Interviewer: The target is an orphan protein from Alteromonadales, with this sequence: MLSIAEQNKEVHVKSYCQSWLRLLSLQKFNEAQKLLDCPNSCGETWTEAKLKFAVQEYYNNTSAVTFQNEDLSKCSSEYLETESGNLIFGFYLPSNSEITDLTVEFEFIPQGNGFYAATINDVHVL

The starting minibinder is: GLSVEELRKLAEEMLKIARPIITKSNFEYYEMKFNKVLNELEKAEDPKEKAKLLKRHSRLHAAFTKMSIKKLEAR

Co-folded model of the target and the binder:
Amino acid sequence: MLSIAEQNKEVHVKSYCQSWLRLLSLQKFNEAQKLLDCPNSCGETWTEAKLKFAVQEYYNNTSAVTFQNEDLSKCSSEYLETESGNLIFGFYLPSNSEITDLTVEFEFIPQGNGFYAATINDVHVL
Amino acid sequence: GLSVEELRKLAEEMLKIARPIITKSNFEYYEMKFNKVLNELEKAEDPKEKAKLLKRHSRLHAAFTKMSIKKLEAR
Repeated sequence: MLSIAEQNKEVHVKSYCQSWLRLLSLQKFNEAQKLLDCPNSCGETWTEAKLKFAVQEYYNNTSAVTFQNEDLSKCSSEYLETESGNLIFGFYLPSNSEITDLTVEFEFIPQGNGFYAATINDVHVL
Repeated sequence: GLSVEELRKLAEEMLKIARPIITKSNFEYYEMKFNKVLNELEKAEDPKEKAKLLKRHSRLHAAFTKMSIKKLEAR
């Protein structure tokens, strides 16, 4: 769960997503999944299996999938704070030694007192 | 193909139809992304840049439609 002060929300969101990516790069998928606090609005949970399947579809093959802990400040990304207070952050997924144009779309849902529940809406080519 | 104005009207119609189906935050996010790509397309003069922006718009359309259908089926 993301905990932030009222200022620098984008920096904290990037740091949270960076931690998620770092865990993927170390093949710590159970730990990465613990950073996802709830299913998305469509009832989906982005597990290791779904993530790997998205990359395999991207390359149109079933080869092994790896992730790299690339600095998200060097990747193309978009941040939005919505009127309802939800935070949305999209970034390109570093996988199989390249920065793909598969966009990972995180959403952070306010829980009160500066806490946010994190989820992934989709992983898709944008 | 469609003009930028026609593409903008298409995005507006899609957002309107999907509004009761998707979350407000997802509506705002996609509204922003559609407006961004359409504003860039309106300014673009290079045919290669226009082609890339049209592809991006098509991808946004597909992603938005997919999300809307998933949400509708989950009801």

All structures and outcomes here are computed predictions, not laboratory measurements.

Does the variant with Y to L at position 29 and K to A at position 71 weaken or strengthen the binder's association with the target?

Designer: It is predicted to weaken it. On binder helix 2, leucine keeps Y29's contacts with target L80 and I88 but no longer reaches E105. On helix 3, alanine loses K71's hydrogen bond to the backbone of target S41 and only grazes C42. Either loss could matter, and the starting design remains the baseline.

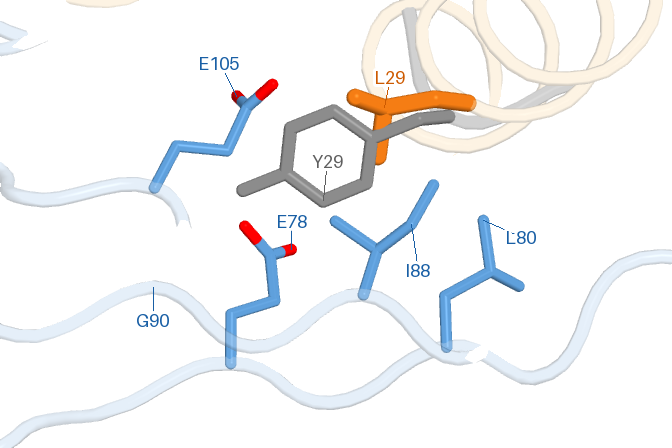
Y to L at position 29 is shown near target L80, I88 and E105, with the old side chain gray, the new one orange and target residues blue. The close-ups each come from a single predicted structure, whose polar contacts are dashed; the description keeps to bonds found in a majority of the models.

Interviewer: How does M to S at position 67 look for binding?

Designer: Unremarkable, with predicted binding about unchanged. This helix 3 methionine only brushes target C42, and serine makes no lasting contact, so there seems little to lose. The baseline keeps M67.

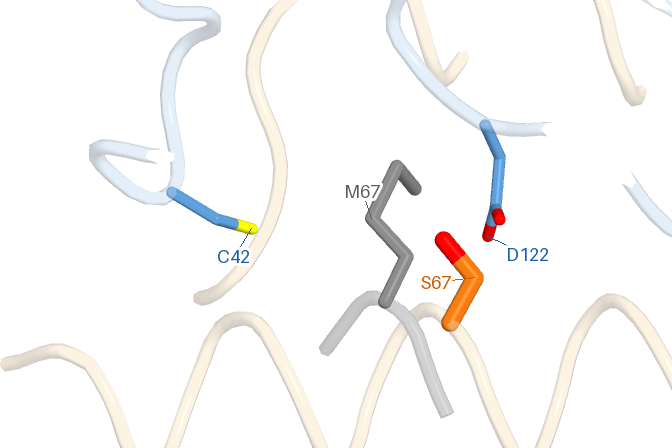
M to S at position 67 is shown with target C42 and D122.

Interviewer: Does S to F at position 25 make the binder stickier?

Designer: No, it is predicted to be far less sticky. Binder S25, on helix 2, nestles against target T82 and N86 and hydrogen-bonds to E107. With phenylalanine, the binder cannot be placed reliably. The ring may be too bulky for this spot.

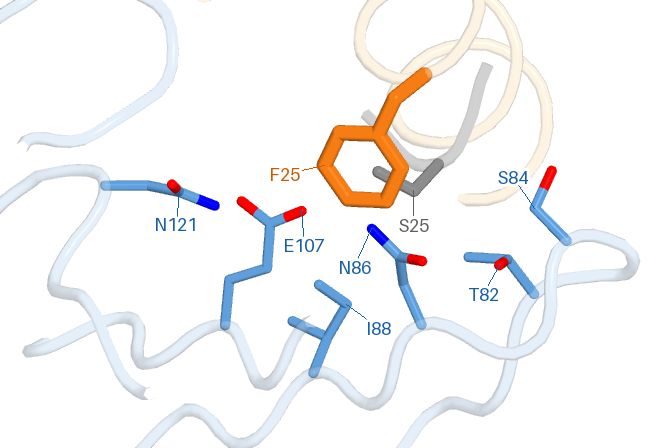
S to F at position 25 is shown with target T82, N86 and E107.

Interviewer: Does E to M at position 28 weaken or strengthen the association?

Designer: It weakens the modelled association. Binder E28, on helix 2, lies against target T82 and E83 and hydrogen-bonds to the E83 backbone, despite their like charges. Methionine keeps only the T82 contact, and neighboring binder residues lose contacts too. The hydrogen bond may be worth more than relief from repulsion.

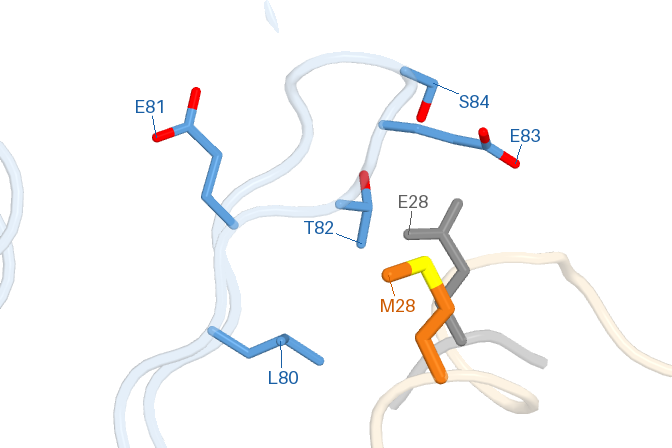
E to M at position 28 is shown with target T82 and E83.

Interviewer: How does K to L at position 33 look?

Designer: Very promising: predicted binding improves greatly. This helix 2 position trades a salt bridge with target E78 for packing against the same residue. Binder Y29 now touches E78 too, and binder Y30 gains a hydrogen bond to target E105. Leucine may let the helix settle better against the target's strands. This variant becomes the baseline.

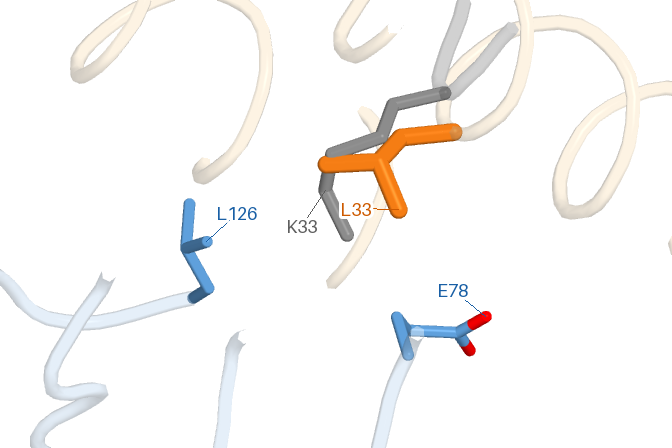
K to L at position 33 is shown with target E78 and L126.

Interviewer: Do R to P at position 59, L to H at position 60 and A to G at position 74 make it stickier?

Designer: No, far less sticky in the prediction. Proline still touches target L126 but loses R59's salt bridge to D101 and contact with V125. Histidine meets target L126 as leucine does, while glycine gives up a faint contact with target C42. Proline and glycine could also destabilize helix 3, where these substitutions sit, but their effects cannot be separated.

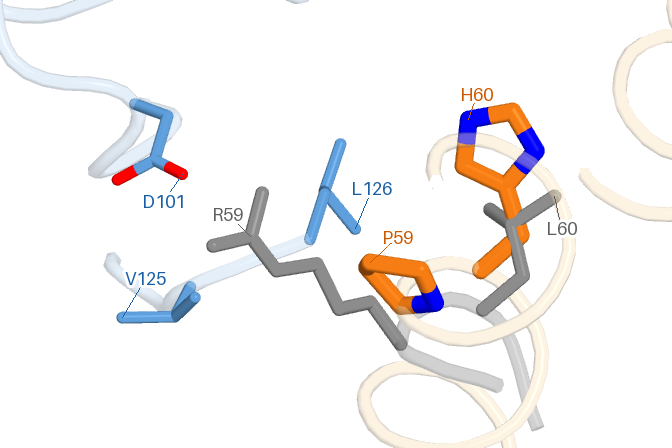
R to P at position 59 and L to H at position 60 are shown with target D101, V125 and L126.

Interviewer: Do Y to K at position 30 and L to F at position 60 weaken or strengthen the association?

Designer: They are predicted to weaken it greatly. Lysine replaces Y30's hydrogen bond to target E105 with a salt bridge and hydrogen-bonds to target H124. Phenylalanine retains the contact with target L126. Although binder K71 loses its bond to the backbone of target S41, the contacts do not explain so large a drop.

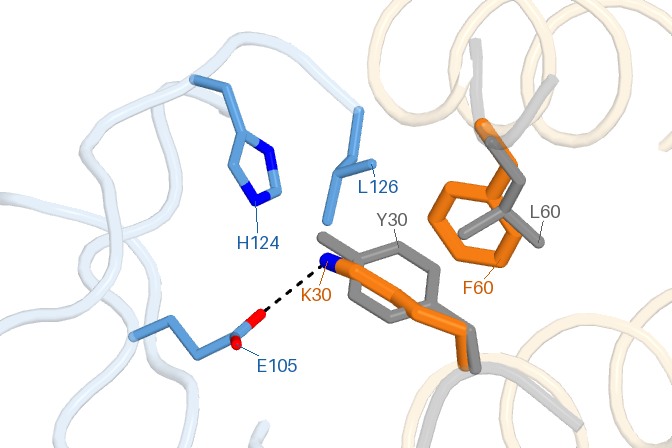
Y to K at position 30 and L to F at position 60 are shown with target E105, H124 and L126.

Interviewer: How do K to L at position 36 and R to Y at position 56 look?

Designer: Very poor; predicted binding deteriorates sharply. In the baseline, K36 on helix 2 and R56 on helix 3 form salt bridges with target E78, and R56 hydrogen-bonds to target Y92. The variant has no dependable bound arrangement. Removing positive charge around E78 is a plausible cause.

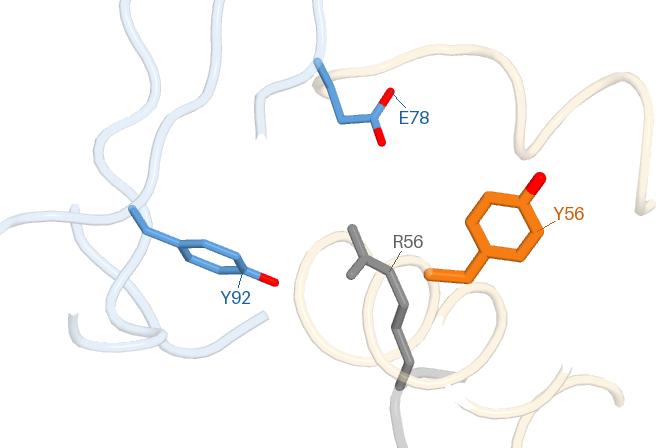
R to Y at position 56 is shown with target E78 and Y92, with the variant laid onto the earlier design's pose.

Interviewer: Do S to D at position 25 and K to R at position 66 make it stickier?

Designer: Yes, it is predicted to be stickier. Aspartate preserves serine's packing and hydrogen bonds with target T82 and N86, despite the like charge of E107 nearby. On helix 3, arginine forms a salt bridge with target D122, where the baseline's lysine has no stable contact. That bridge may help, though neither substitution is isolated. Both enter the baseline.

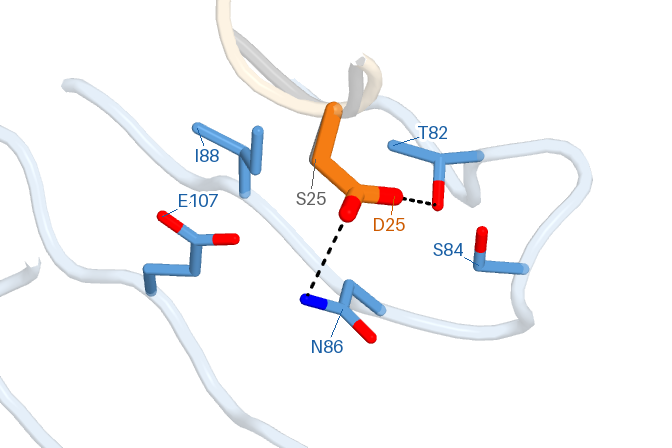
S to D at position 25 is shown with target T82, N86 and E107.

Interviewer: Do D to A at position 25 and R to E at position 56 weaken or strengthen the association?

Designer: They weaken the computed association greatly. Alanine still touches target T82 and N86, but its side chain cannot hydrogen-bond. Glutamate loses R56's salt bridge to target E78 and its hydrogen bonds to Y92 and the L126 backbone. E78 may also repel the new negative charge.

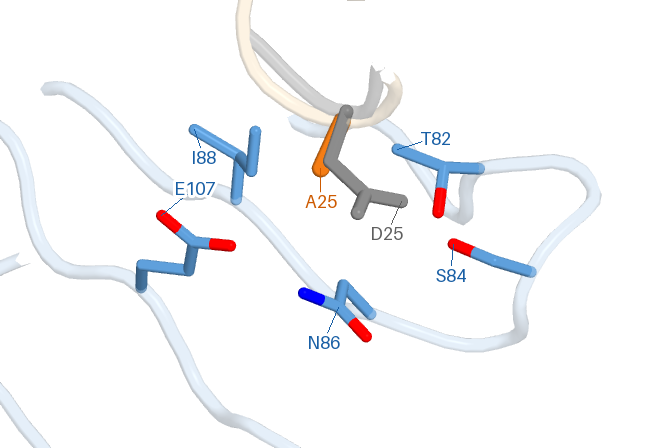
D to A at position 25 is shown with target T82, N86 and E107.

Interviewer: How do L to Q at position 54, F to N at position 64 and K to H at position 71 look?

Designer: Promising: predicted binding improves. Histidine hydrogen-bonds to target S41, replacing lysine's bond to that residue's backbone, and stays against C42. Binder positions 54 and 64 become polar but have no persistent target contact before or after. Binder R66 and M67 gain packing against target D122. No single substitution can take the credit, and all three, on helix 3, join the baseline.

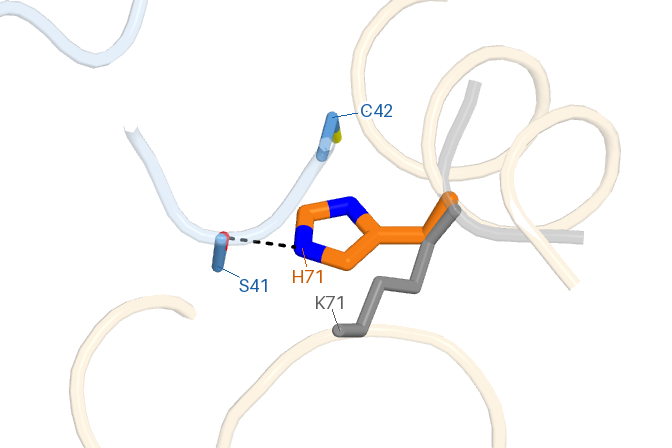
K to H at position 71 is shown with target S41 and C42.

Interviewer: Does L to F at position 33 make it stickier?

Designer: No, less sticky, as modelled. Phenylalanine keeps leucine's contact with target E78 and also reaches L126. However, binder R56 loses its salt bridge to E78, and binder Y29 and K70 lose hydrogen bonds to the target backbone. The larger ring may disturb its neighbors, so L33 stays.

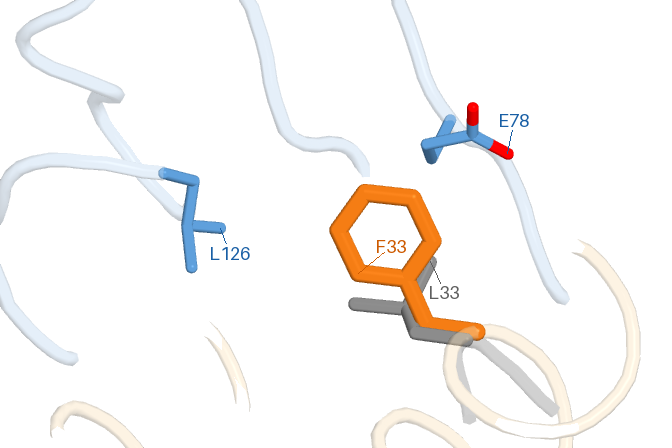
L to F at position 33 is shown with target E78 and L126.

Interviewer: Do R to K at position 59 and K to Y at position 70 weaken or strengthen the association?

Designer: Neither, according to the prediction. Lysine preserves arginine's contacts with target D101, V125 and L126. Further along helix 3, tyrosine rests against target D122 but gives up K70's salt bridges to E44 and D122. New contacts from binder R66 to target V123 and H124 may compensate. The baseline is unchanged.

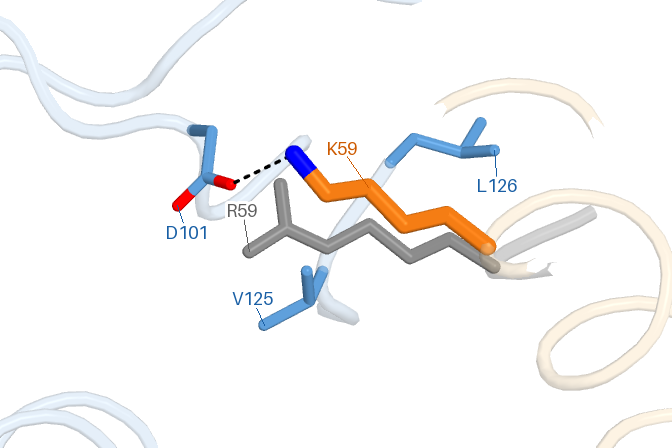
R to K at position 59 is shown with target D101, V125 and L126.

Interviewer: How do Y to A at position 29, L to F at position 33 and A to Y at position 63 look?

Designer: Poor; predicted binding deteriorates. Binder Y29 touches target E78, L80, I88 and E105 and hydrogen-bonds to the G90 backbone, whereas alanine reaches only I88. Position 33 stays against target E78. On helix 3, Y63 extends alanine's contact with target H124 to E105, D122 and L126, apparently without making up the difference. F33 is unfavorable alone, so the blame need not all fall on A29.

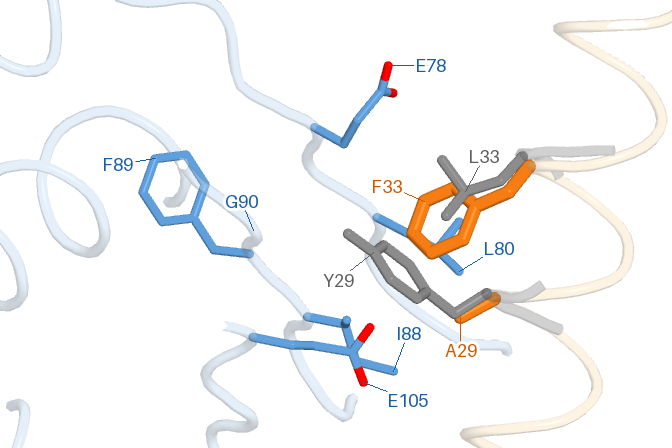
Y to A at position 29 and L to F at position 33 are shown with target E78, L80, I88, G90 and E105.

Interviewer: Do R to K at position 59 and R to K at position 66 make it stickier?

Designer: No, it is expected to be about equally sticky. The lysines preserve the salt bridges to target D101 and D122, respectively, along with the packing. Here, positive charge seems to matter more than which residue supplies it. The baseline keeps its arginines.

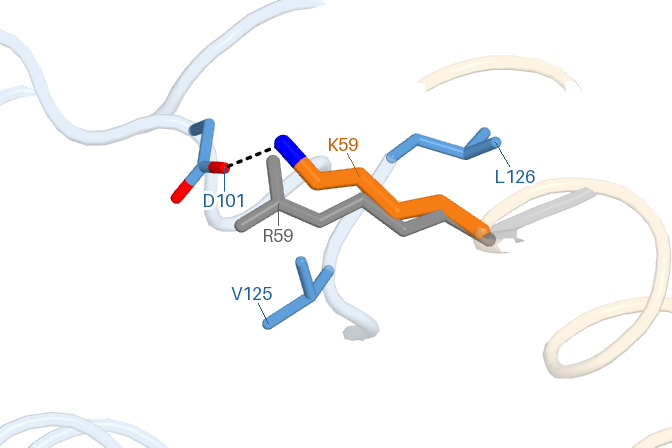
R to K at position 59 is shown with target D101, V125 and L126.

Interviewer: Do L to H at position 33 and L to F at position 60 weaken or strengthen the association?

Designer: They are predicted to weaken it. The new side chains touch target E78 and L126, respectively, just as the leucines do. But binder Y29 and K36 lose their packing against E78, and Y29 loses its bond to the backbone of target G90. The rings may fit less well, though either could be responsible.

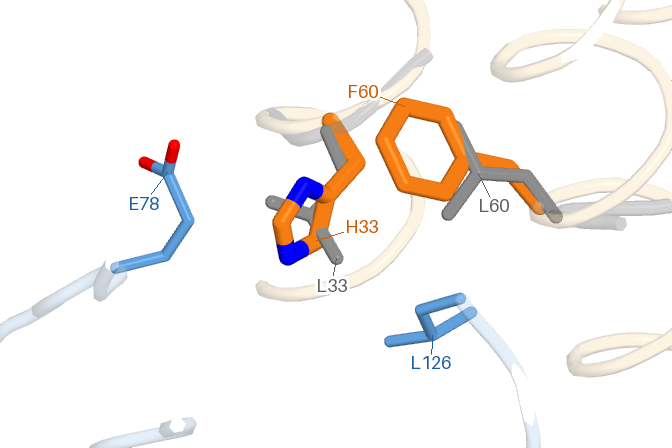
L to H at position 33 and L to F at position 60 are shown with target E78 and L126.

Interviewer: Which design comes out best overall?

Designer: The baseline carrying D25, L33, Q54, N64, R66 and H71. It is predicted to bind far better than the start, with a confidently modelled interface. Its sequence is: GLSVEELRKLAEEMLKIARPIITKDNFEYYEMLFNKVLNELEKAEDPKEKAKLQKRHSRLHAANTRMSIKHLEAR

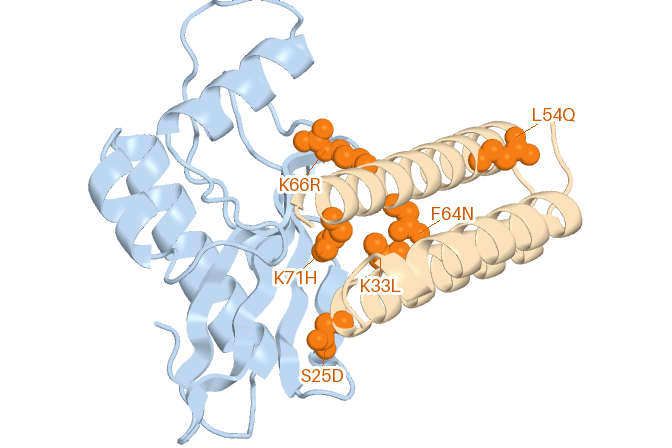
The whole final complex is shown with the target pale blue, the binder pale orange and side chains that differ from the start as orange spheres.

Interviewer: What does this target want from a binder?

Designer: On helix 2, the predictions favor a small hydrogen-bonding residue at position 25 for target T82 and N86, and glutamate at 28 for the backbone of target E83. They favor tyrosine at 29 across target L80 and I88, and leucine at 33 against target E78. The best design also keeps Y30 facing target E105.

They also favor positive charges opposite the target's acidic residues: binder positions 36 and 56 for E78, 59 for D101 and 66 for D122, with lysine or arginine serving at the last two. Binder L60 against target L126 and H71 beside target S41 and C42 round out the interface, though the evidence for these positions comes from combined substitutions.

The predictions argue against a bulky ring at binder position 25, methionine at 28 and phenylalanine at 33. With less certainty about the individual causes, they also disfavor shrinking Y29, putting rings at 60 or proline at 59, and removing the positive charges around target E78.